Scientist: The target is a DUF1642 domain-containing protein: MEIIDKTKDKKEEQWQLGDVVKNSNDNFGLIVKDNNGNYCLMDITPNDNNTYRTDNTGIWGCAKTTLPELQHRRSLVDDTWHKVNAKLVIE

The starting design is a 63-residue minibinder: SLRQAVEDVMIEQRPYLAAGKVSKREANNFQRYIDTLERKGVSPEELAEARRMLKRAKELANQ

Predicted complex (target, then binder):
């Protein structure tokens, strides 16, 4: 019997700097690092007329010192976030 | 911990409430966070402040 291990797909679910994630409520987040070196899930969900939030209301939750902690703490309140392939189009 | 997660949710929402500007999307997200925490076993007592904040957020989102 041949065993095919697909656990490397689970490794791709770990959040990394620059990843874009989407939740089941059509919110989009970008994994960024703030000026203090902490990791944030930045809200990049388009609003009407392409407006975005740019202060403390511009991130989901709080900044964390590590990526695993950021992902874990977010998953406690919303476990529907998943990585997506996203592109920024400048026209 | 779940207690820290409740605090994370409230910290996230306080600036929206202070500004008096809460969108329906933001209020929906807040509702979903509280529902998730309740499903994971957080008691009504531990959620009481967060639920008051949610009620305020919904009021602001519908004005």
């Amino acid at each position: 019997m041949e065993i095919i291990d697909k656990t490397k797909d689970k490794k791709e679910e770990q959040w990394q700097l620059g990843d874009v994630v989407k939740n089941s409520n059509d919110n989009f987040g970008l994994i960024v690092k703030d000026n203090n070196g902490n990791y944030c899930l930045m809200d990049i969900t388009p609003n009407d007329n392409n407006t975005y939030r740019t202060d403390n209301t511009g991130i989901w939750g709080c900044a964390k010192t590590t990526l695993p902690e950021l992902q874990h703490r977010r998953s406690l309140v919303d476990d529907t976030w998943h990585k997506v392939n996203a592109k920024l189009v400048i026209e | 911990s779940l207690r820290q997660a409740v605090e994370d949710v409230m910290i996230e929402q306080r600036p929206y409430l202070a500004a008096g500007k809460v969108s329906k999307r933001e209020a929906n997200n807040f509702q979903r966070y509280i529902d998730t925490l309740e499903r994971k076993g957080v008691s009504p007592e531990e959620l009481a402040e967060a639920r008051r904040m949610l009620k305020r957020a919904k009021e602001l989102a519908n004005q």

Where do they meet?

Colleague: The site includes a target helix running from R73 to V77, a loop carrying T57, W60, G61 and C62, and polar residues such as N27, D43 and R53. The binder lays its first two helices across it. The structures and every gain or loss in binding are computational predictions, with no measurement to confirm them.

Scientist: What does A5Y+I11E do in the binder's first helix?

Colleague: It is predicted to be damaging. Binder A5 rests against target L76, and I11 against target C62. Tyrosine may crowd one spot while glutamate brings charge to the other, but the mutant has no reliable placement, and neither substitution can be blamed alone.

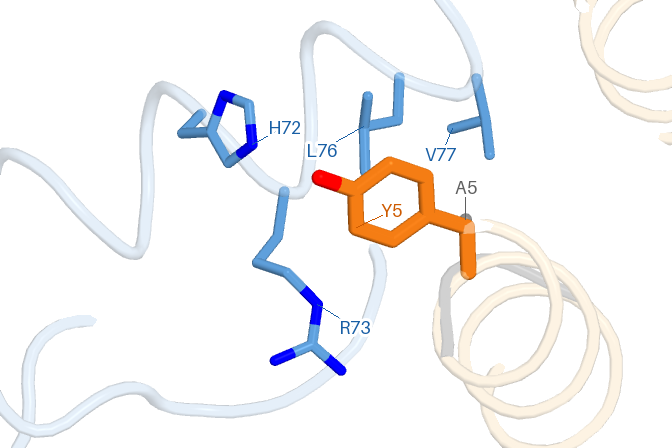
A5Y overlaid on the earlier pose near target R73, L76 and V77, with the old side chain gray, the new one orange and the target blue. Dashes in these pictures mark polar contacts in a single prediction; only those that persist from model to model count as bonds in the text.

Scientist: And E12I, on the same helix?

Colleague: Predicted binding is reduced. Binder E12 lies against target W60 and G61, hydrogen-bonds to the G61 backbone and forms a salt bridge with R74. The mutant's pose is uncertain, but an isoleucine side chain can supply neither polar interaction.

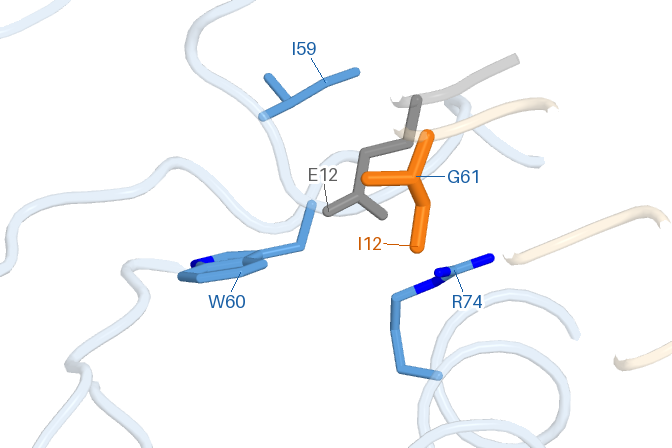
E12I beside target W60, G61 and R74.

Scientist: What about L37I in the second helix?

Colleague: It is a poorer predicted binder. Binder L37 touches target V77. Isoleucine is similarly hydrophobic but branches closer to the backbone, so shape may matter, though there is no dependable pose to show it.

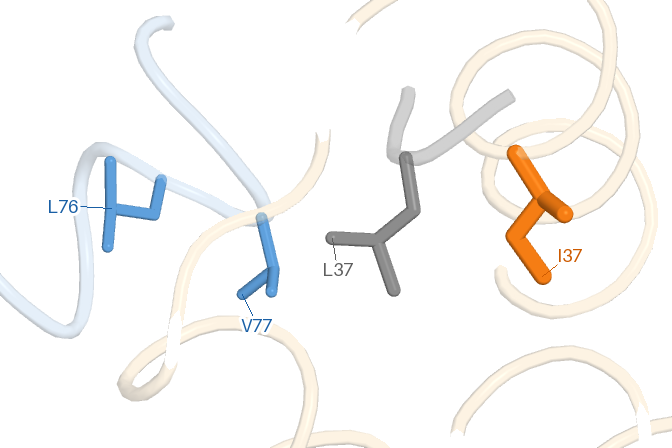
L37I overlaid on the earlier pose near target L76 and V77.

Scientist: How does E12A fare?

Colleague: It is computed to be unfavorable. Alanine suits a helix, but it lacks the carboxylate that engages target G61 and R74 and probably covers less of W60. Its own contacts are unresolved.

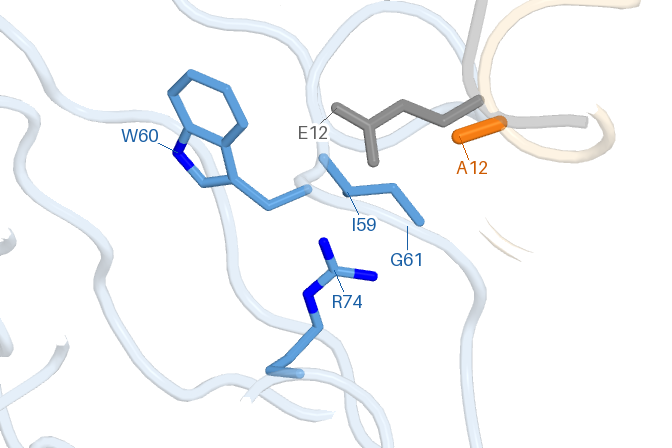
E12A with target W60, G61 and R74.

Scientist: What happens with S1W+L37M?

Colleague: The pair is predicted to be deleterious. Binder S1, at the chain's tip, only grazes target L76, while L37 meets target V77. Either tryptophan's bulk or methionine's flexibility could disturb that packing, but the effects cannot be separated and the pose is unclear.

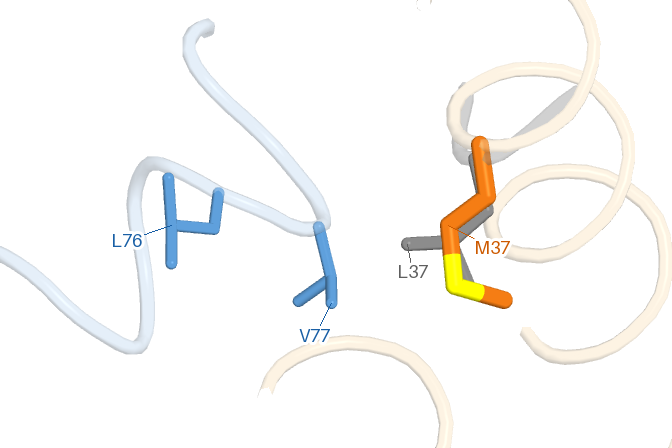
L37M near target L76 and V77.

Scientist: And Y16E, late in the first helix?

Colleague: Predicted binding falls. Binder Y16 leans on target R53 and T57 and hydrogen-bonds to the T57 backbone. Glutamate could in principle pair with R53, but no convincing arrangement emerges. Losing the ring's packing may outweigh any attraction.

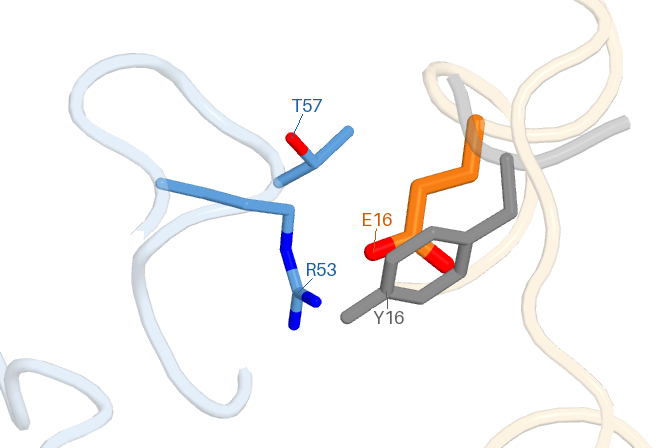
Y16E beside target R53 and T57.

Scientist: What does T36F do in the second helix?

Colleague: It is predicted to be damaging. Binder T36 both touches target V77 and hydrogen-bonds to its backbone. Phenylalanine has no hydroxyl and may be too large, although its position is uncertain.

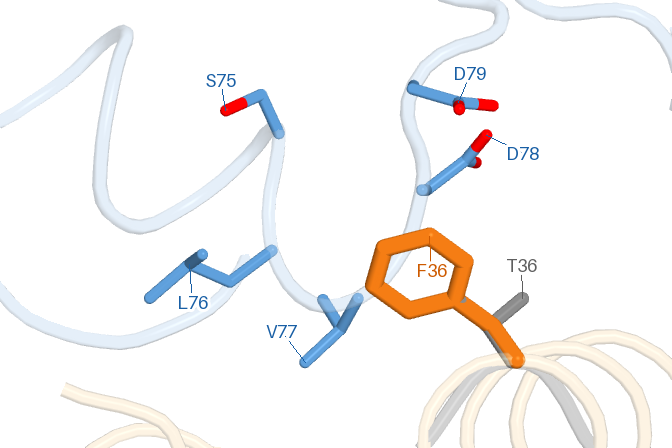
T36F overlaid on the earlier pose near target L76, V77 and D78.

Scientist: And Y33R, a turn away?

Colleague: That mutant is a poorer predicted binder. The binder's tyrosine sits against target W60, V77 and D78. Arginine cannot be placed reliably, but it would bring positive charge near target R74, so repulsion is plausible.

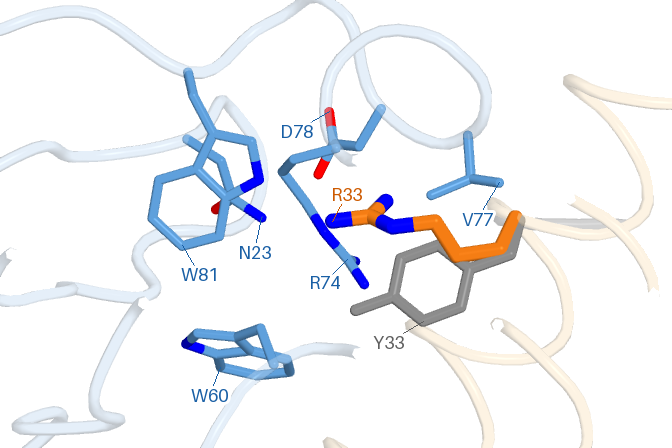
Y33R overlaid on the earlier pose among target W60, R74, V77 and D78.

Scientist: What about reversing a second-helix charge with E26R?

Colleague: It is predicted to be beneficial, and this mutant becomes the current lead. Binder E26 pairs with target R53. Arginine instead forms a salt bridge with target D43, hydrogen-bonds to the I59 backbone and lies against W60. Its long stem and charged tip seem to suit this mix of aromatic surface and oxygen acceptors. Elsewhere, binder D8 gains contact with target C62, binder P15 leaves target T57, and binder Y16 loses its packing against target R53 and its hydrogen bond to T57.

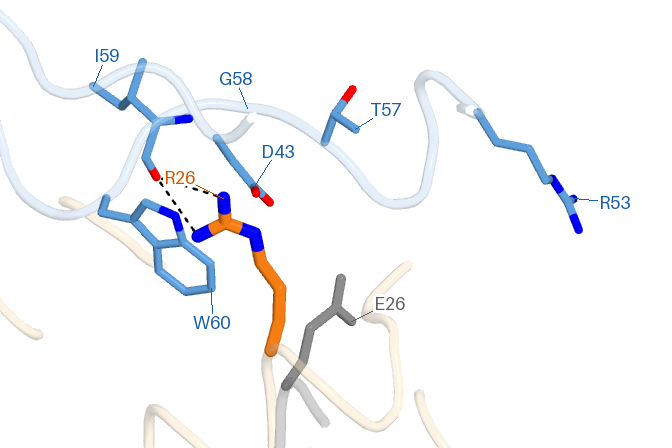
E26R with target D43, R53, I59 and W60.

Scientist: With R26 in place, what does E12D do?

Colleague: It is computed to be unfavorable. Aspartate keeps the charge but is one carbon shorter. No firm pose is available, but the result suggests that reaching target G61 and R74 takes glutamate's length.

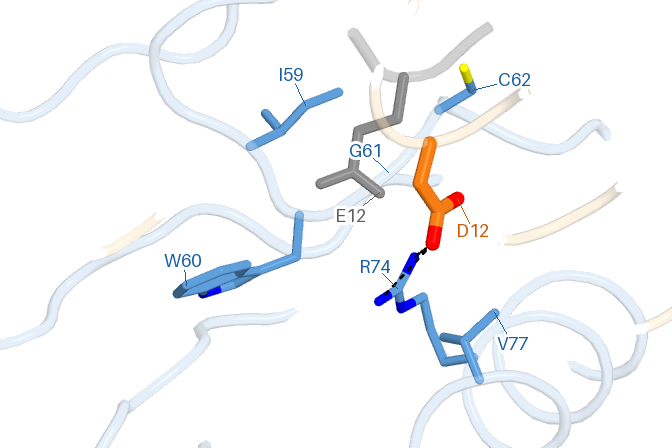
E12D near target W60, G61 and R74.

Scientist: And K40L, at the end of the second helix?

Colleague: Predicted binding is reduced. In the current lead, binder K40 hydrogen-bonds to the backbone of target L76. Leucine's side chain cannot do that, which may explain the loss, though its placement is unresolved.

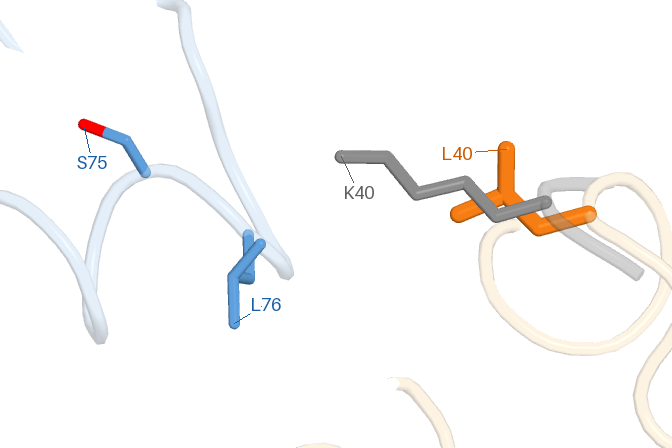
K40L beside target S75 and L76.

Scientist: How about R25M, near that helix's other end?

Colleague: It is predicted to be deleterious. Binder R25 forms a salt bridge with target D43, hydrogen-bonds to N27 and T45, and nestles against those two and W60. Methionine keeps a long chain without the charged tip. The pose is uncertain, but packing alone seems insufficient.

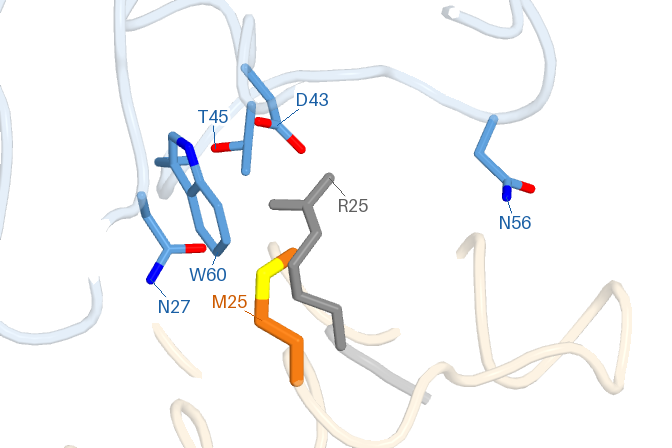
R25M among target N27, D43, T45 and W60.

Scientist: What does E12R do?

Colleague: It is a far poorer predicted binder, with no trustworthy pose. The substitution removes the carboxylate that engages target G61 and R74, and probably sets like charges against each other as well.

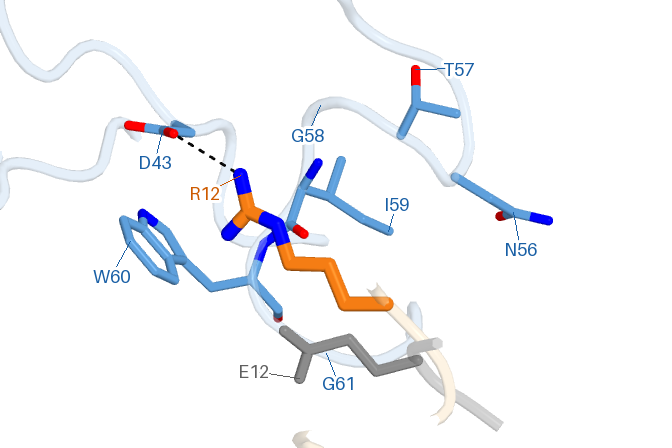
E12R near target I59, W60 and G61.

Scientist: And Q4K+A57L?

Colleague: Predicted binding is improved, and both substitutions join E26R in the current lead. In the first helix, binder Q4 touches target R73. Lysine keeps that contact and adds a backbone hydrogen bond with R73, while binder Y33 gains packing against target W60. Binder position 57, in the third helix, has no lasting target contact either way. Leucine might act through the fold, so neither substitution can take the credit alone.

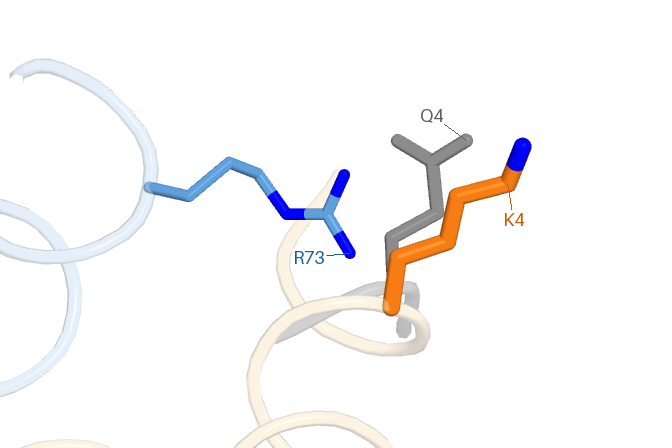
Q4K beside target R73.

Scientist: What about D8A+E12T?

Colleague: It is predicted to be severely damaging. Binder D8, in the first helix, touches target C62 and forms salt bridges with K64 and R73, while E12 pairs with target R74. Removing both acids probably leaves this basic patch without partners. The pose is unclear, as is each substitution's share.

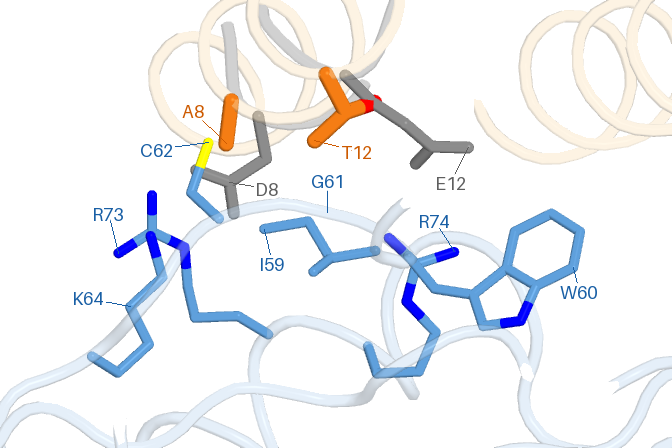
D8A+E12T overlaid on the earlier pose near target G61, C62, K64, R73 and R74.

Scientist: And R56K in the third helix?

Colleague: It is predicted to be neutral and is not carried forward. Neither side chain makes steady contact with the target, and the charge is preserved.

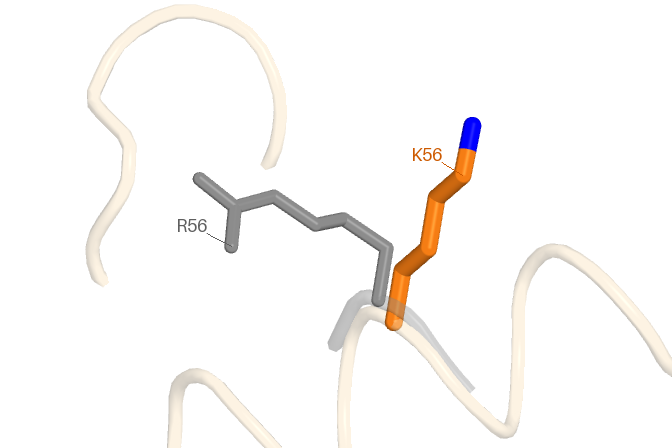
R56K, with no target residue close enough to draw.

Scientist: How does E12Q fare?

Colleague: Predicted binding is greatly reduced. Glutamine has nearly glutamate's shape and can still hydrogen-bond, but it has no charge to offer target R74. Although its contacts are unresolved, this and E12D together suggest that both charge and length matter.

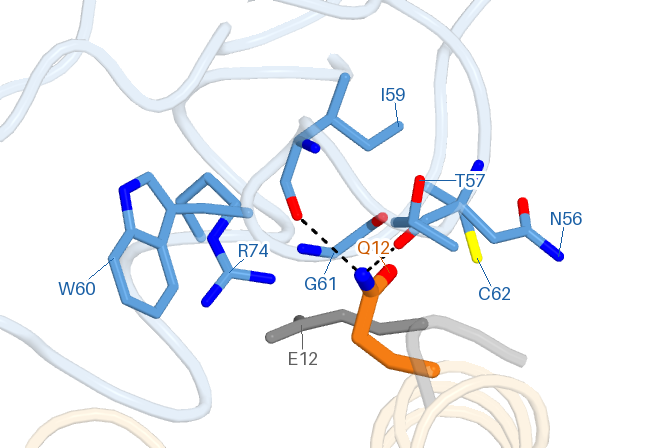
E12Q with target W60, G61 and R74.

Scientist: What does Y33E do?

Colleague: It is predicted to be highly advantageous and enters the current lead. Binder Y33 by now rests on target W60 and V77 and hydrogen-bonds to R74. Glutamate gives up W60, keeps V77 and forms a salt bridge with R74. Binder R26 also recovers its hydrogen bond to the target I59 backbone, which is missing in the preceding lead. Given the unfavorable Y33R, complementing target R74 appears more valuable here than an aromatic ring.

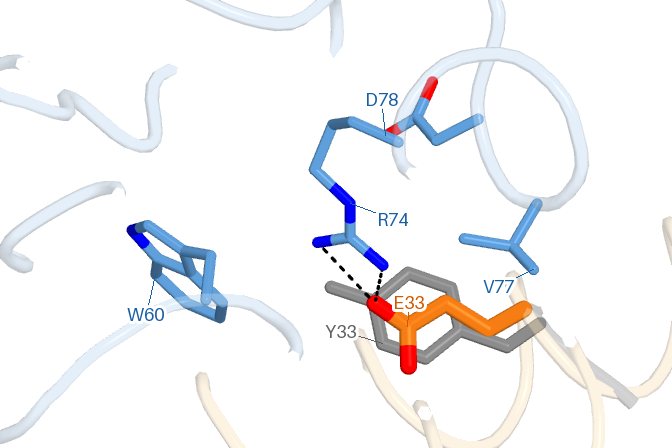
Y33E among target W60, R74, V77 and D78.

Scientist: And N29R, in the middle of the second helix?

Colleague: It is computed to be strongly unfavorable. Binder N29 hydrogen-bonds to target N23 and N27 and touches W60, whereas arginine keeps only the W60 contact. Binder R25 loses its hydrogen bond to target N27 and its W60 packing, and binder R26 loses its bond to target I59. New contacts form between binder Y16, S23 and R25 and target T57, N56 and T45, respectively, but apparently do not compensate. The larger side chain seems to disrupt a closely fitted polar network.

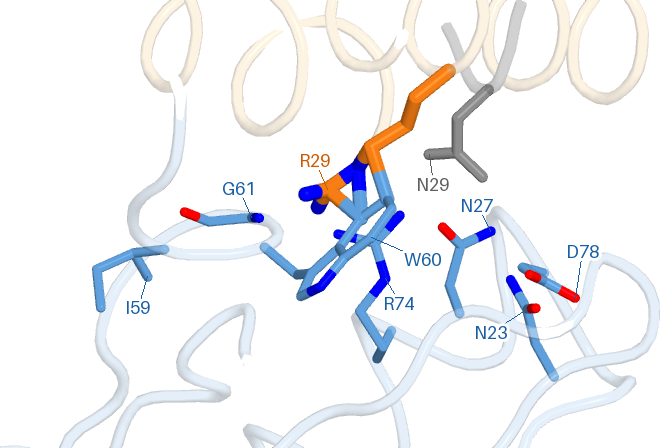
N29R near target N23, N27 and W60.

Scientist: Which design is best overall?

Colleague: Q4K+E26R+Y33E+A57L, a far better predicted binder than the start, with a confidently modelled interface: SLRKAVEDVMIEQRPYLAAGKVSKRRANNFQREIDTLERKGVSPEELAEARRMLKRLKELANQ

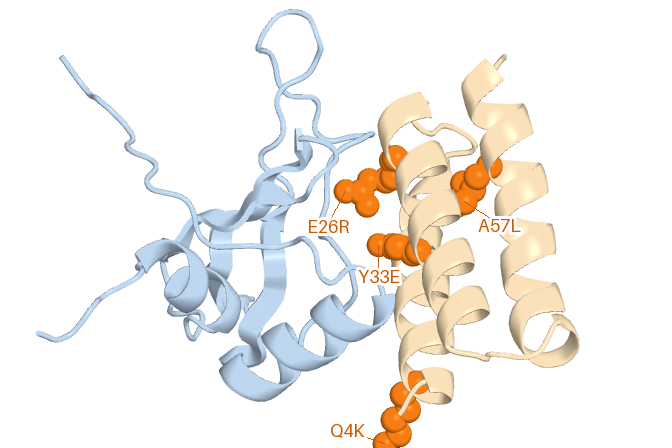
The final complex, with the target pale blue, the binder pale orange and the side chains of Q4K, E26R, Y33E and A57L as orange spheres.

Scientist: So what does this target want from a binder?

Colleague: The predictions favor acids facing its basic patch, with binder D8 against target K64 and R73, and binder E33 against target R74. Glutamate at binder position 12 outperforms every replacement tried. In the final design it holds target W60 and the G61 backbone, while the R74 salt bridge belongs to E33.

Around target D43 and W60, they favor arginines at binder positions 25 and 26, with a compact asparagine at 29 to hydrogen-bond to target N23 and N27. Along target L76 and V77, they favor modest nonpolar side chains, as in binder A5, V9 and L37, with T36 and K40 bonding to the target backbone. Binder K4 and L57 are supported only as a pair.

They argue against shortening, neutralizing or reversing binder E12, placing arginine at 29 or 33, and trading the hydrogen-bonding side chains at 25, 36 or 40 for hydrophobic ones. Glutamate at 16 and even isoleucine at 37 are also disfavored, so neither a nearby opposite charge nor similar chemistry guarantees a good predicted fit.